Engineer: The target is a transporter from Bacteroidota, possibly just one domain of it: MDIEKSFEDQVNNPMHGIKLVEILEYLYELYGWNELGDRLGINCFLNKPTFKSSLKFLRKTPWARDKVESLYLSSNKQSETIKT

The starting nanobody, numbered sequentially along its chain, is: EVQLVESGGGVVQPGGSLRLSCAASGFTFRLYRMYWYRQAAGIERELIATIKVNGIGEYVDSVKGRFTISRDNSENTMYLQMNSLRAEDTGLYYCARRNFFDGGKLYWGQGTLVTVSS

Modelled complex:
């Protein structure tokens, strides 16, 4: 069973306590707007994006938010196994 | 509210070492690139090192090879190990985090003073 489909679940959810704002800033730092838009098929990241407009779009658009959160989990999972 | 608290500064002789700490709270520390800046008297703050989320550090030439930036995400703490200190390293050292939703402005700590003198 793919645990990614339970991102919204309570206790033991790796998304627990993490704000969408923080996810977006993290992913922007890793990829930039162009790669985010291309990877996820999200046109608003490719056309004059700002953090405020992008966050607003994600909050209104479940399919896009799902893609962003999925990318976060795969990217964060890799980052968590690389300790500092 | 984002809080950053630096510590570990002090007085040291040239060639000496110090380890600075930056305790972070009010945000999910492990998700953010973090920065060390320093400010000598009469000069603007300058970036000296940054550490990516994955733990890779980047340095300006003047400190490369002498300073090591690191992080412990379980303790919400960033470190700056400073070796082979020189008089020109004297200054107030700040940790920082960007706020991309406010034009990329930096959240700052209060700074910790490093004095390198014989």

Analyst: Every structure and effect on binding here is computed, not measured.

Engineer: The first step makes the nanobody replacements R30I, L31Y and F100H. What do the old residues touch, and what happens?

Analyst: In CDR1, R30 bonds to target Y72, N76 and E80, and L31 rests against target E22, Y26 and Y72. In CDR3, F100 meets target E25, Y28 and F51. The variant ranks worse than the start. It has no reliable pose, so the cause is unclear.

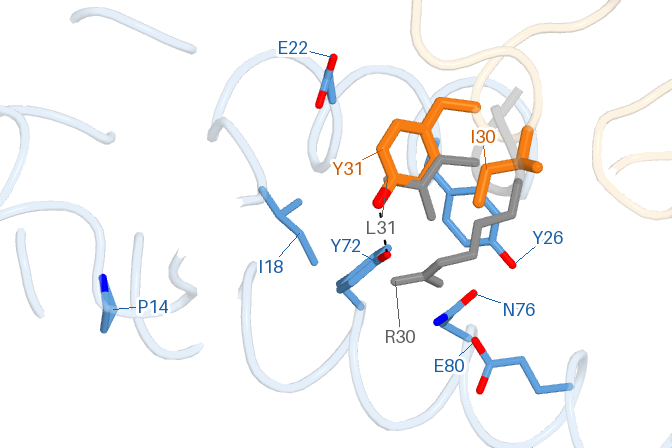
L31Y and R30I near target E22, Y26, Y72 and N76, with old side chains gray, new ones orange and target residues blue. Dashes in these pictures mark polar contacts in a single prediction; the text goes by what most predictions agree on, which may be fewer bonds.

Engineer: What about R30N alone, replacing the arginine that hydrogen-bonds to target Y72 and N76 and pairs with E80?

Analyst: Predicted affinity rises, making this the reference, the design that edits now build on. N30 holds no steady contact, and binder F100 and F101 lose some contact with target E25. Binder R98 gains a salt bridge to target E29, which may compensate.

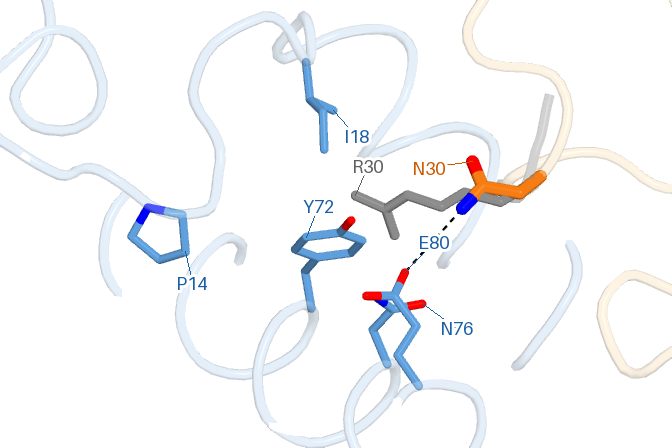
R30N near target Y72, N76 and E80.

Engineer: And G57T with F101L?

Analyst: G57 in CDR2 has no lasting contact, while F101 lies against target V21, F51 and K52. The pair is predicted to weaken binding. L101 keeps those partners and T57 stays free. Binder R98 loses its salt bridge, although R33 and F100 gain contact. Leucine may fill the site less well than a ring, but its effect isn't isolated.

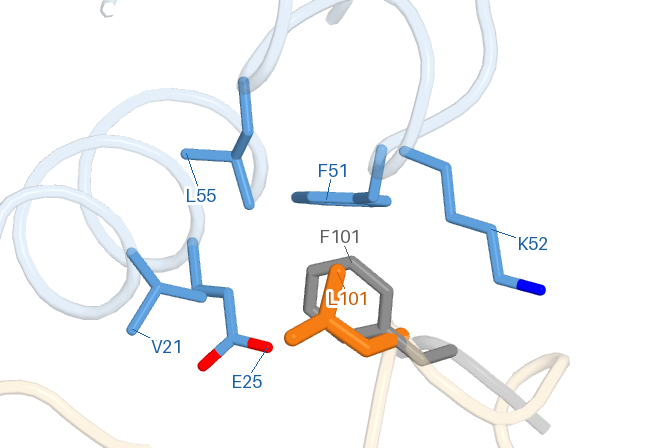
F101L near target V21, F51 and K52.

Engineer: How does L31Y with F100N fare?

Analyst: L31 sits among target E22, Y26 and Y72, and F100 covers target E25, Y28, E29 and F51. Predicted affinity falls sharply. No dependable pose emerges. Tyrosine might crowd leucine's space, though either replacement could be responsible.

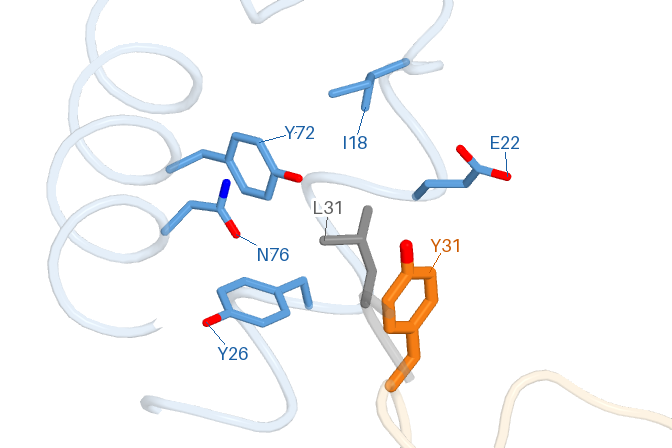
L31Y near target E22, Y26 and Y72.

Engineer: Suppose F100N comes with F101Y, changing both rings that touch target F51.

Analyst: That ranks far worse than the reference, and its placement is uncertain. A hydroxyl at binder position 101 may be costly to bury beside target V21 and F51, but the edits can't be separated.

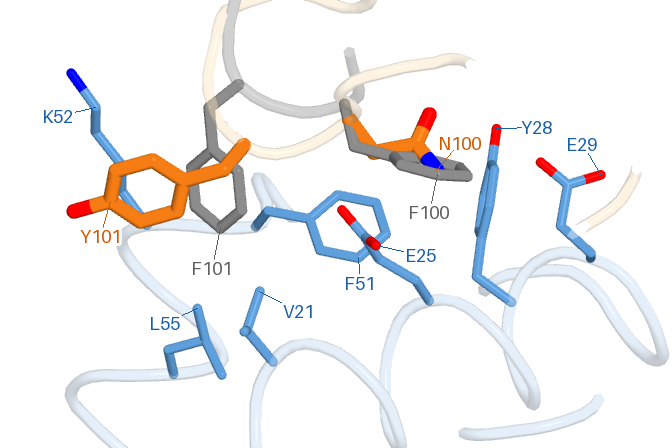
F101Y and F100N near target V21, E25 and F51.

Engineer: What about Y32S and R98V?

Analyst: Y32 in CDR1 lies over target E22 and E25, hydrogen-bonding to the latter, and R98 pairs with target E29. The variant is far inferior by the score. Its contacts can't be trusted, but losing both a ring and a positive charge plausibly hurts against this acidic helix.

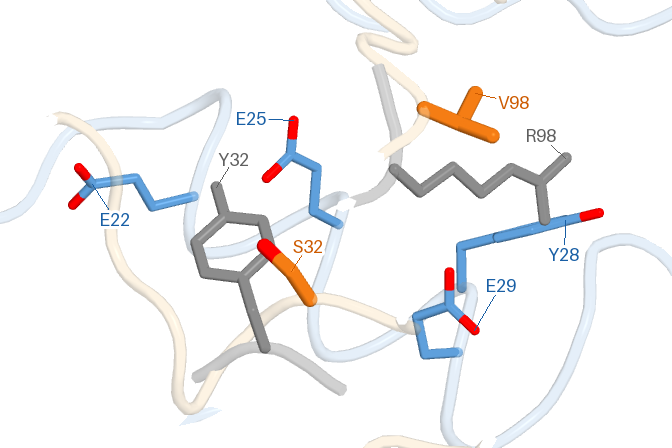
Y32S and R98V near target E22, E25 and E29.

Engineer: And Y32A with D102E?

Analyst: Y32 again starts against target E22 and E25, while D102 in CDR3 has no stable partner. Predicted affinity is much lower, with no clear binding geometry. I suspect the loss of tyrosine's ring and hydrogen bond, as alanine supplies neither.

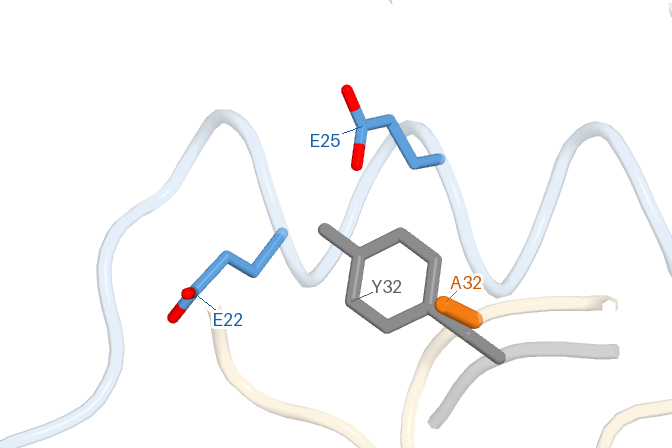
Y32A near target E22 and E25.

Engineer: The next step combines L31Y and R98D.

Analyst: L31 nestles by target Y26 and Y72, and R98 bridges to target E29. This is predicted to weaken binding greatly. The pose is unresolved, but aspartate could repel E29, and tyrosine may again be too bulky.

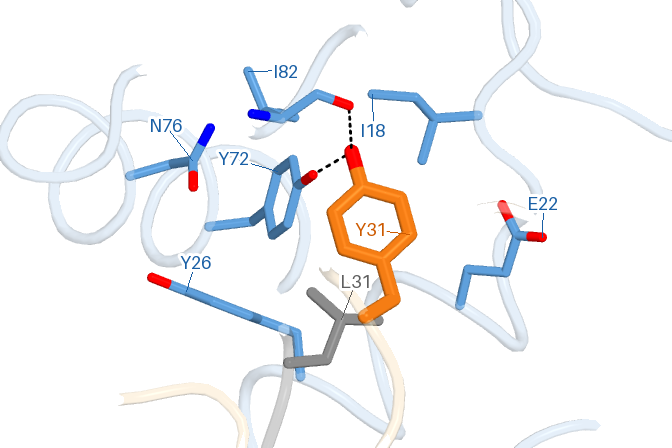
L31Y beside target E22, Y26 and Y72.

Engineer: What of T28R, N30D and Y32S, all in CDR1?

Analyst: T28 hydrogen-bonds to target E22, including through backbone, N30 has no steady partner, and Y32 touches target E22 and E25. The combination ranks far worse and can't be placed reliably. It may disrupt the loop's hold around E22.

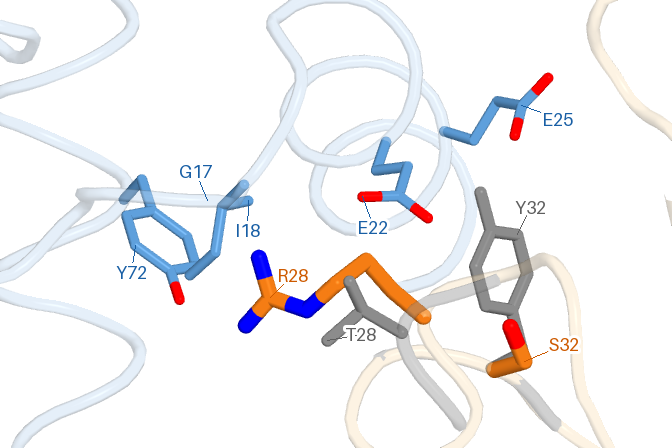
T28R and Y32S, laid onto the reference's pose, near target I18, E22 and E25.

Engineer: And N30R, V53T and F100W?

Analyst: N30 is unengaged, V53 in CDR2 leans on target Y26, and F100 spans target E25, Y28, E29 and F51. Predicted affinity is higher, so all three enter the reference. R30 hydrogen-bonds to target N76, and T53 stays on Y26. W100 keeps the old packing and adds hydrogen bonds to target E29 and, through backbone, E25. Binder F101 regains target E25, while binder R98 loses its bridge. The added hydrogen bonds may help, but no single edit earns the credit.

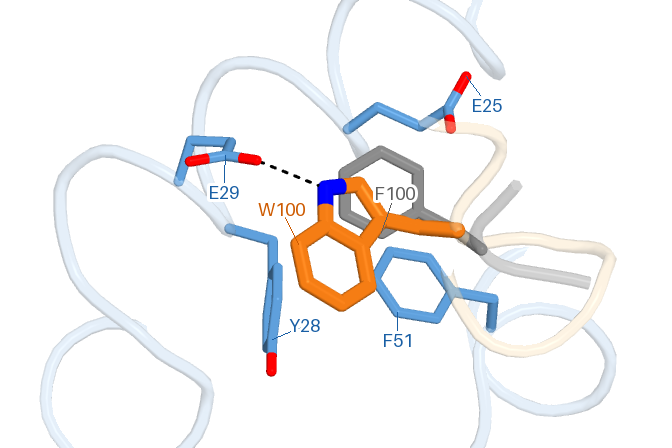
F100W near target E25, Y28, E29 and F51.

Engineer: How about R30M and T53Y, where arginine bonds to target N76 and threonine touches target Y26?

Analyst: That is inferior by the score. M30 only grazes target Y72 and N76, while Y53 extends over target Y26, L30 and S79. The wider packing may not repay the lost hydrogen bond.

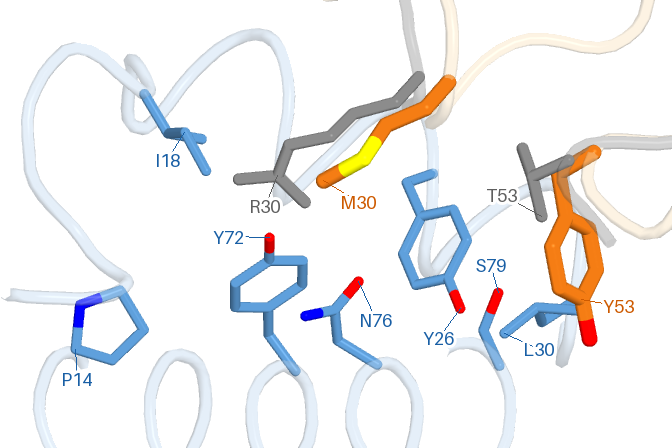
T53Y and R30M near target Y26, L30, Y72 and N76.

Engineer: What happens with W100N and D102E?

Analyst: W100 covers target E25, Y28, E29 and F51, bonding to both glutamates, and D102 has no steady contact. The pair is predicted to strengthen binding and becomes the reference. N100 gives up target Y28 and E29, keeps F51 and the backbone bond to E25, and adds a side-chain hydrogen bond to E25. E102 remains free. That new bond may matter more than bulk, though the edits come together.

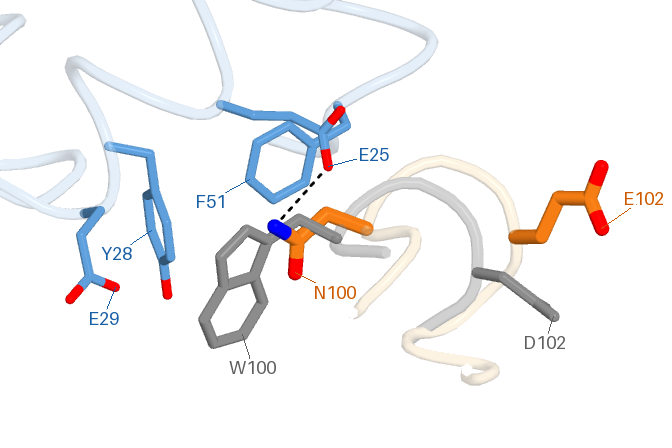
W100N and D102E, shown with target E25, Y28, E29 and F51.

Engineer: And N100W with F101I?

Analyst: N100 bonds to target E25, and F101 fits among target V21, E25, F51, K52 and L55. Predicted affinity falls. W100 recovers its earlier contacts but lacks asparagine's side-chain bond to E25. I101 misses target V21 and E25, and binder R30 loses a hydrogen bond it had to target Y72. Any of these losses could contribute.

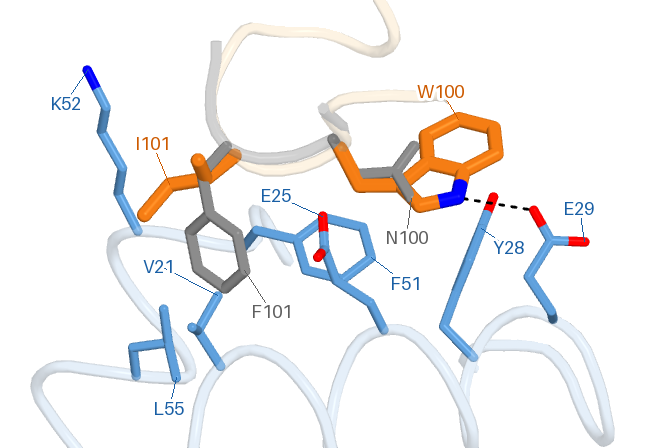
F101I and N100W near target V21, E25, F51 and L55.

Engineer: What about L31V, R98K and F101W?

Analyst: L31 touches target E22, Y26 and Y72, R98 just brushes target E25, and F101 occupies the patch around target V21 and L55. The variant ranks far worse, with no credible pose. Each edit preserves chemical class, so size and shape may be the trouble.

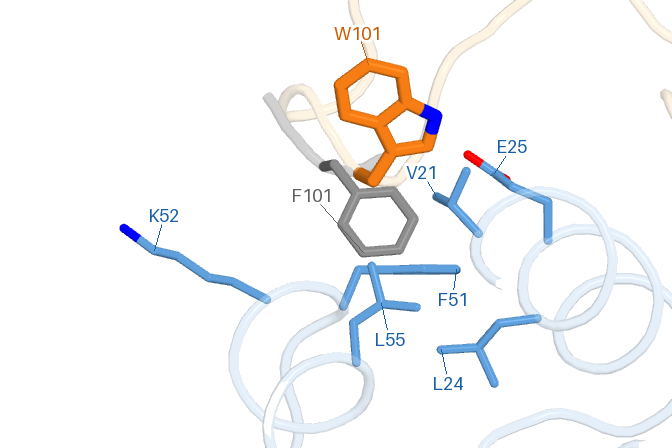
F101W near target V21, L24, F51 and L55.

Engineer: And N100F alone, replacing the asparagine that bonds to target E25 and touches F51?

Analyst: Predicted affinity falls steeply. Phenylalanine keeps the backbone bond and adds packing against target Y28 and E29, but loses the side-chain bond to E25, which seems to be worth more. This isolates asparagine's advantage here, and suggests that the earlier F100N variants suffer from their accompanying edits or their different background.

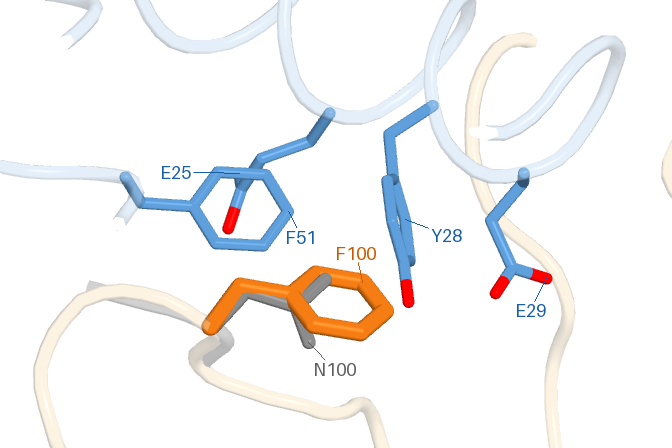
N100F near target E25, Y28, E29 and F51.

Engineer: What do R33A and R97E do?

Analyst: R33 in CDR1 forms a salt bridge with target E29, and R97 in CDR3 forms one with target E25. The result is far inferior by the score. No pose is trustworthy, but removing both positive charges and adding a negative one probably clashes with the helix's own negative charge.

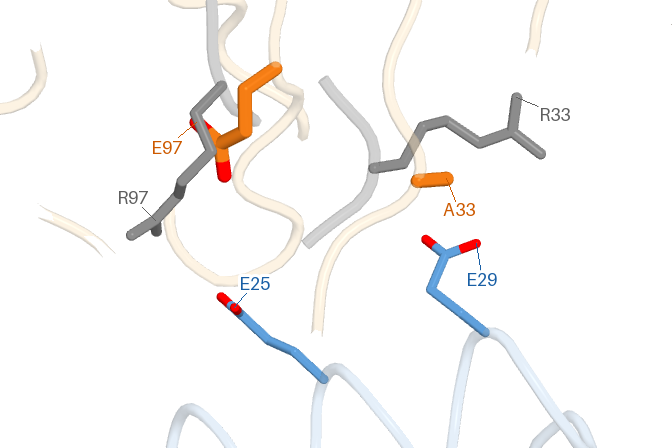
R33A and R97E near target E25 and E29.

Engineer: And T28Y, at the threonine that hydrogen-bonds to target E22?

Analyst: It is predicted to weaken binding greatly. The new contacts are uncertain, but a large ring likely can't reproduce threonine's close polar fit.

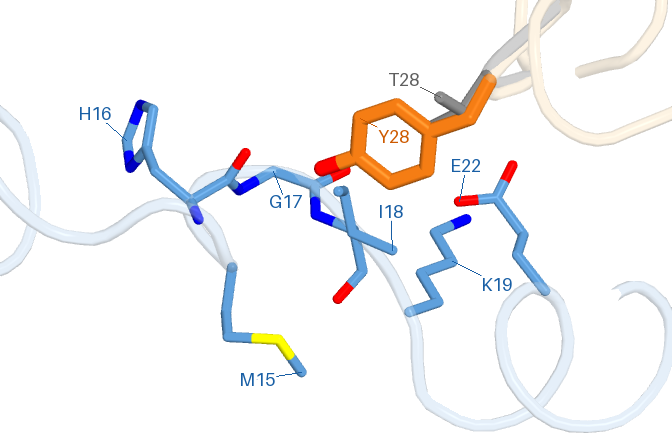
T28Y, laid onto the reference's pose, near target G17, I18 and E22.

Engineer: Which design is best overall?

Analyst: The one from the W100N and D102E step. It differs from the start by V53T, F100N and D102E and ranks far better, with moderate confidence in its predicted interface. Its sequence is: EVQLVESGGGVVQPGGSLRLSCAASGFTFRLYRMYWYRQAAGIERELIATIKTNGIGEYVDSVKGRFTISRDNSENTMYLQMNSLRAEDTGLYYCARRNNFEGGKLYWGQGTLVTVSS

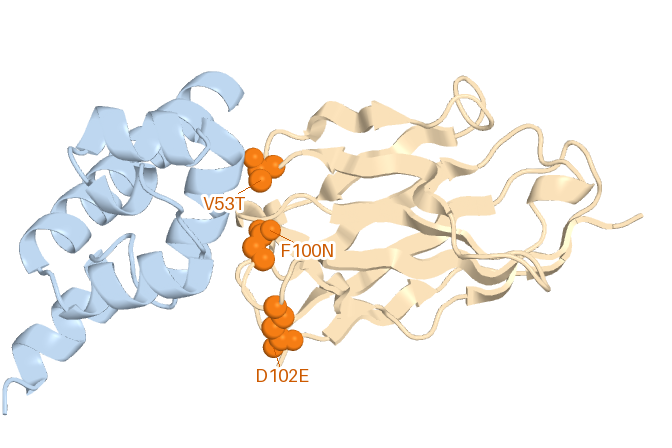
The whole final complex, with the target pale blue, the binder pale orange and side chains that differ from the start as orange spheres.

Engineer: What does this target want from a binder?

Analyst: The predictions favor polar and positive partners for its acidic helix: a small T28 bonding to target E22, Y32 and N100 bonding to target E25, and R97 and R33 pairing with target E25 and E29 respectively. They also favor well-sized hydrophobic groups, with L31 against target Y26 and Y72, and F101 against target V21, F51 and L55. Binder positions 30 and 53 add contacts but appear more tolerant.

Single replacements argue against tyrosine at binder position 28 and phenylalanine at 100. Combined ones argue, less directly, against resizing L31 or F101, shrinking Y32, or putting acids at 97 and 98. Covering more of the target does not by itself raise predicted affinity.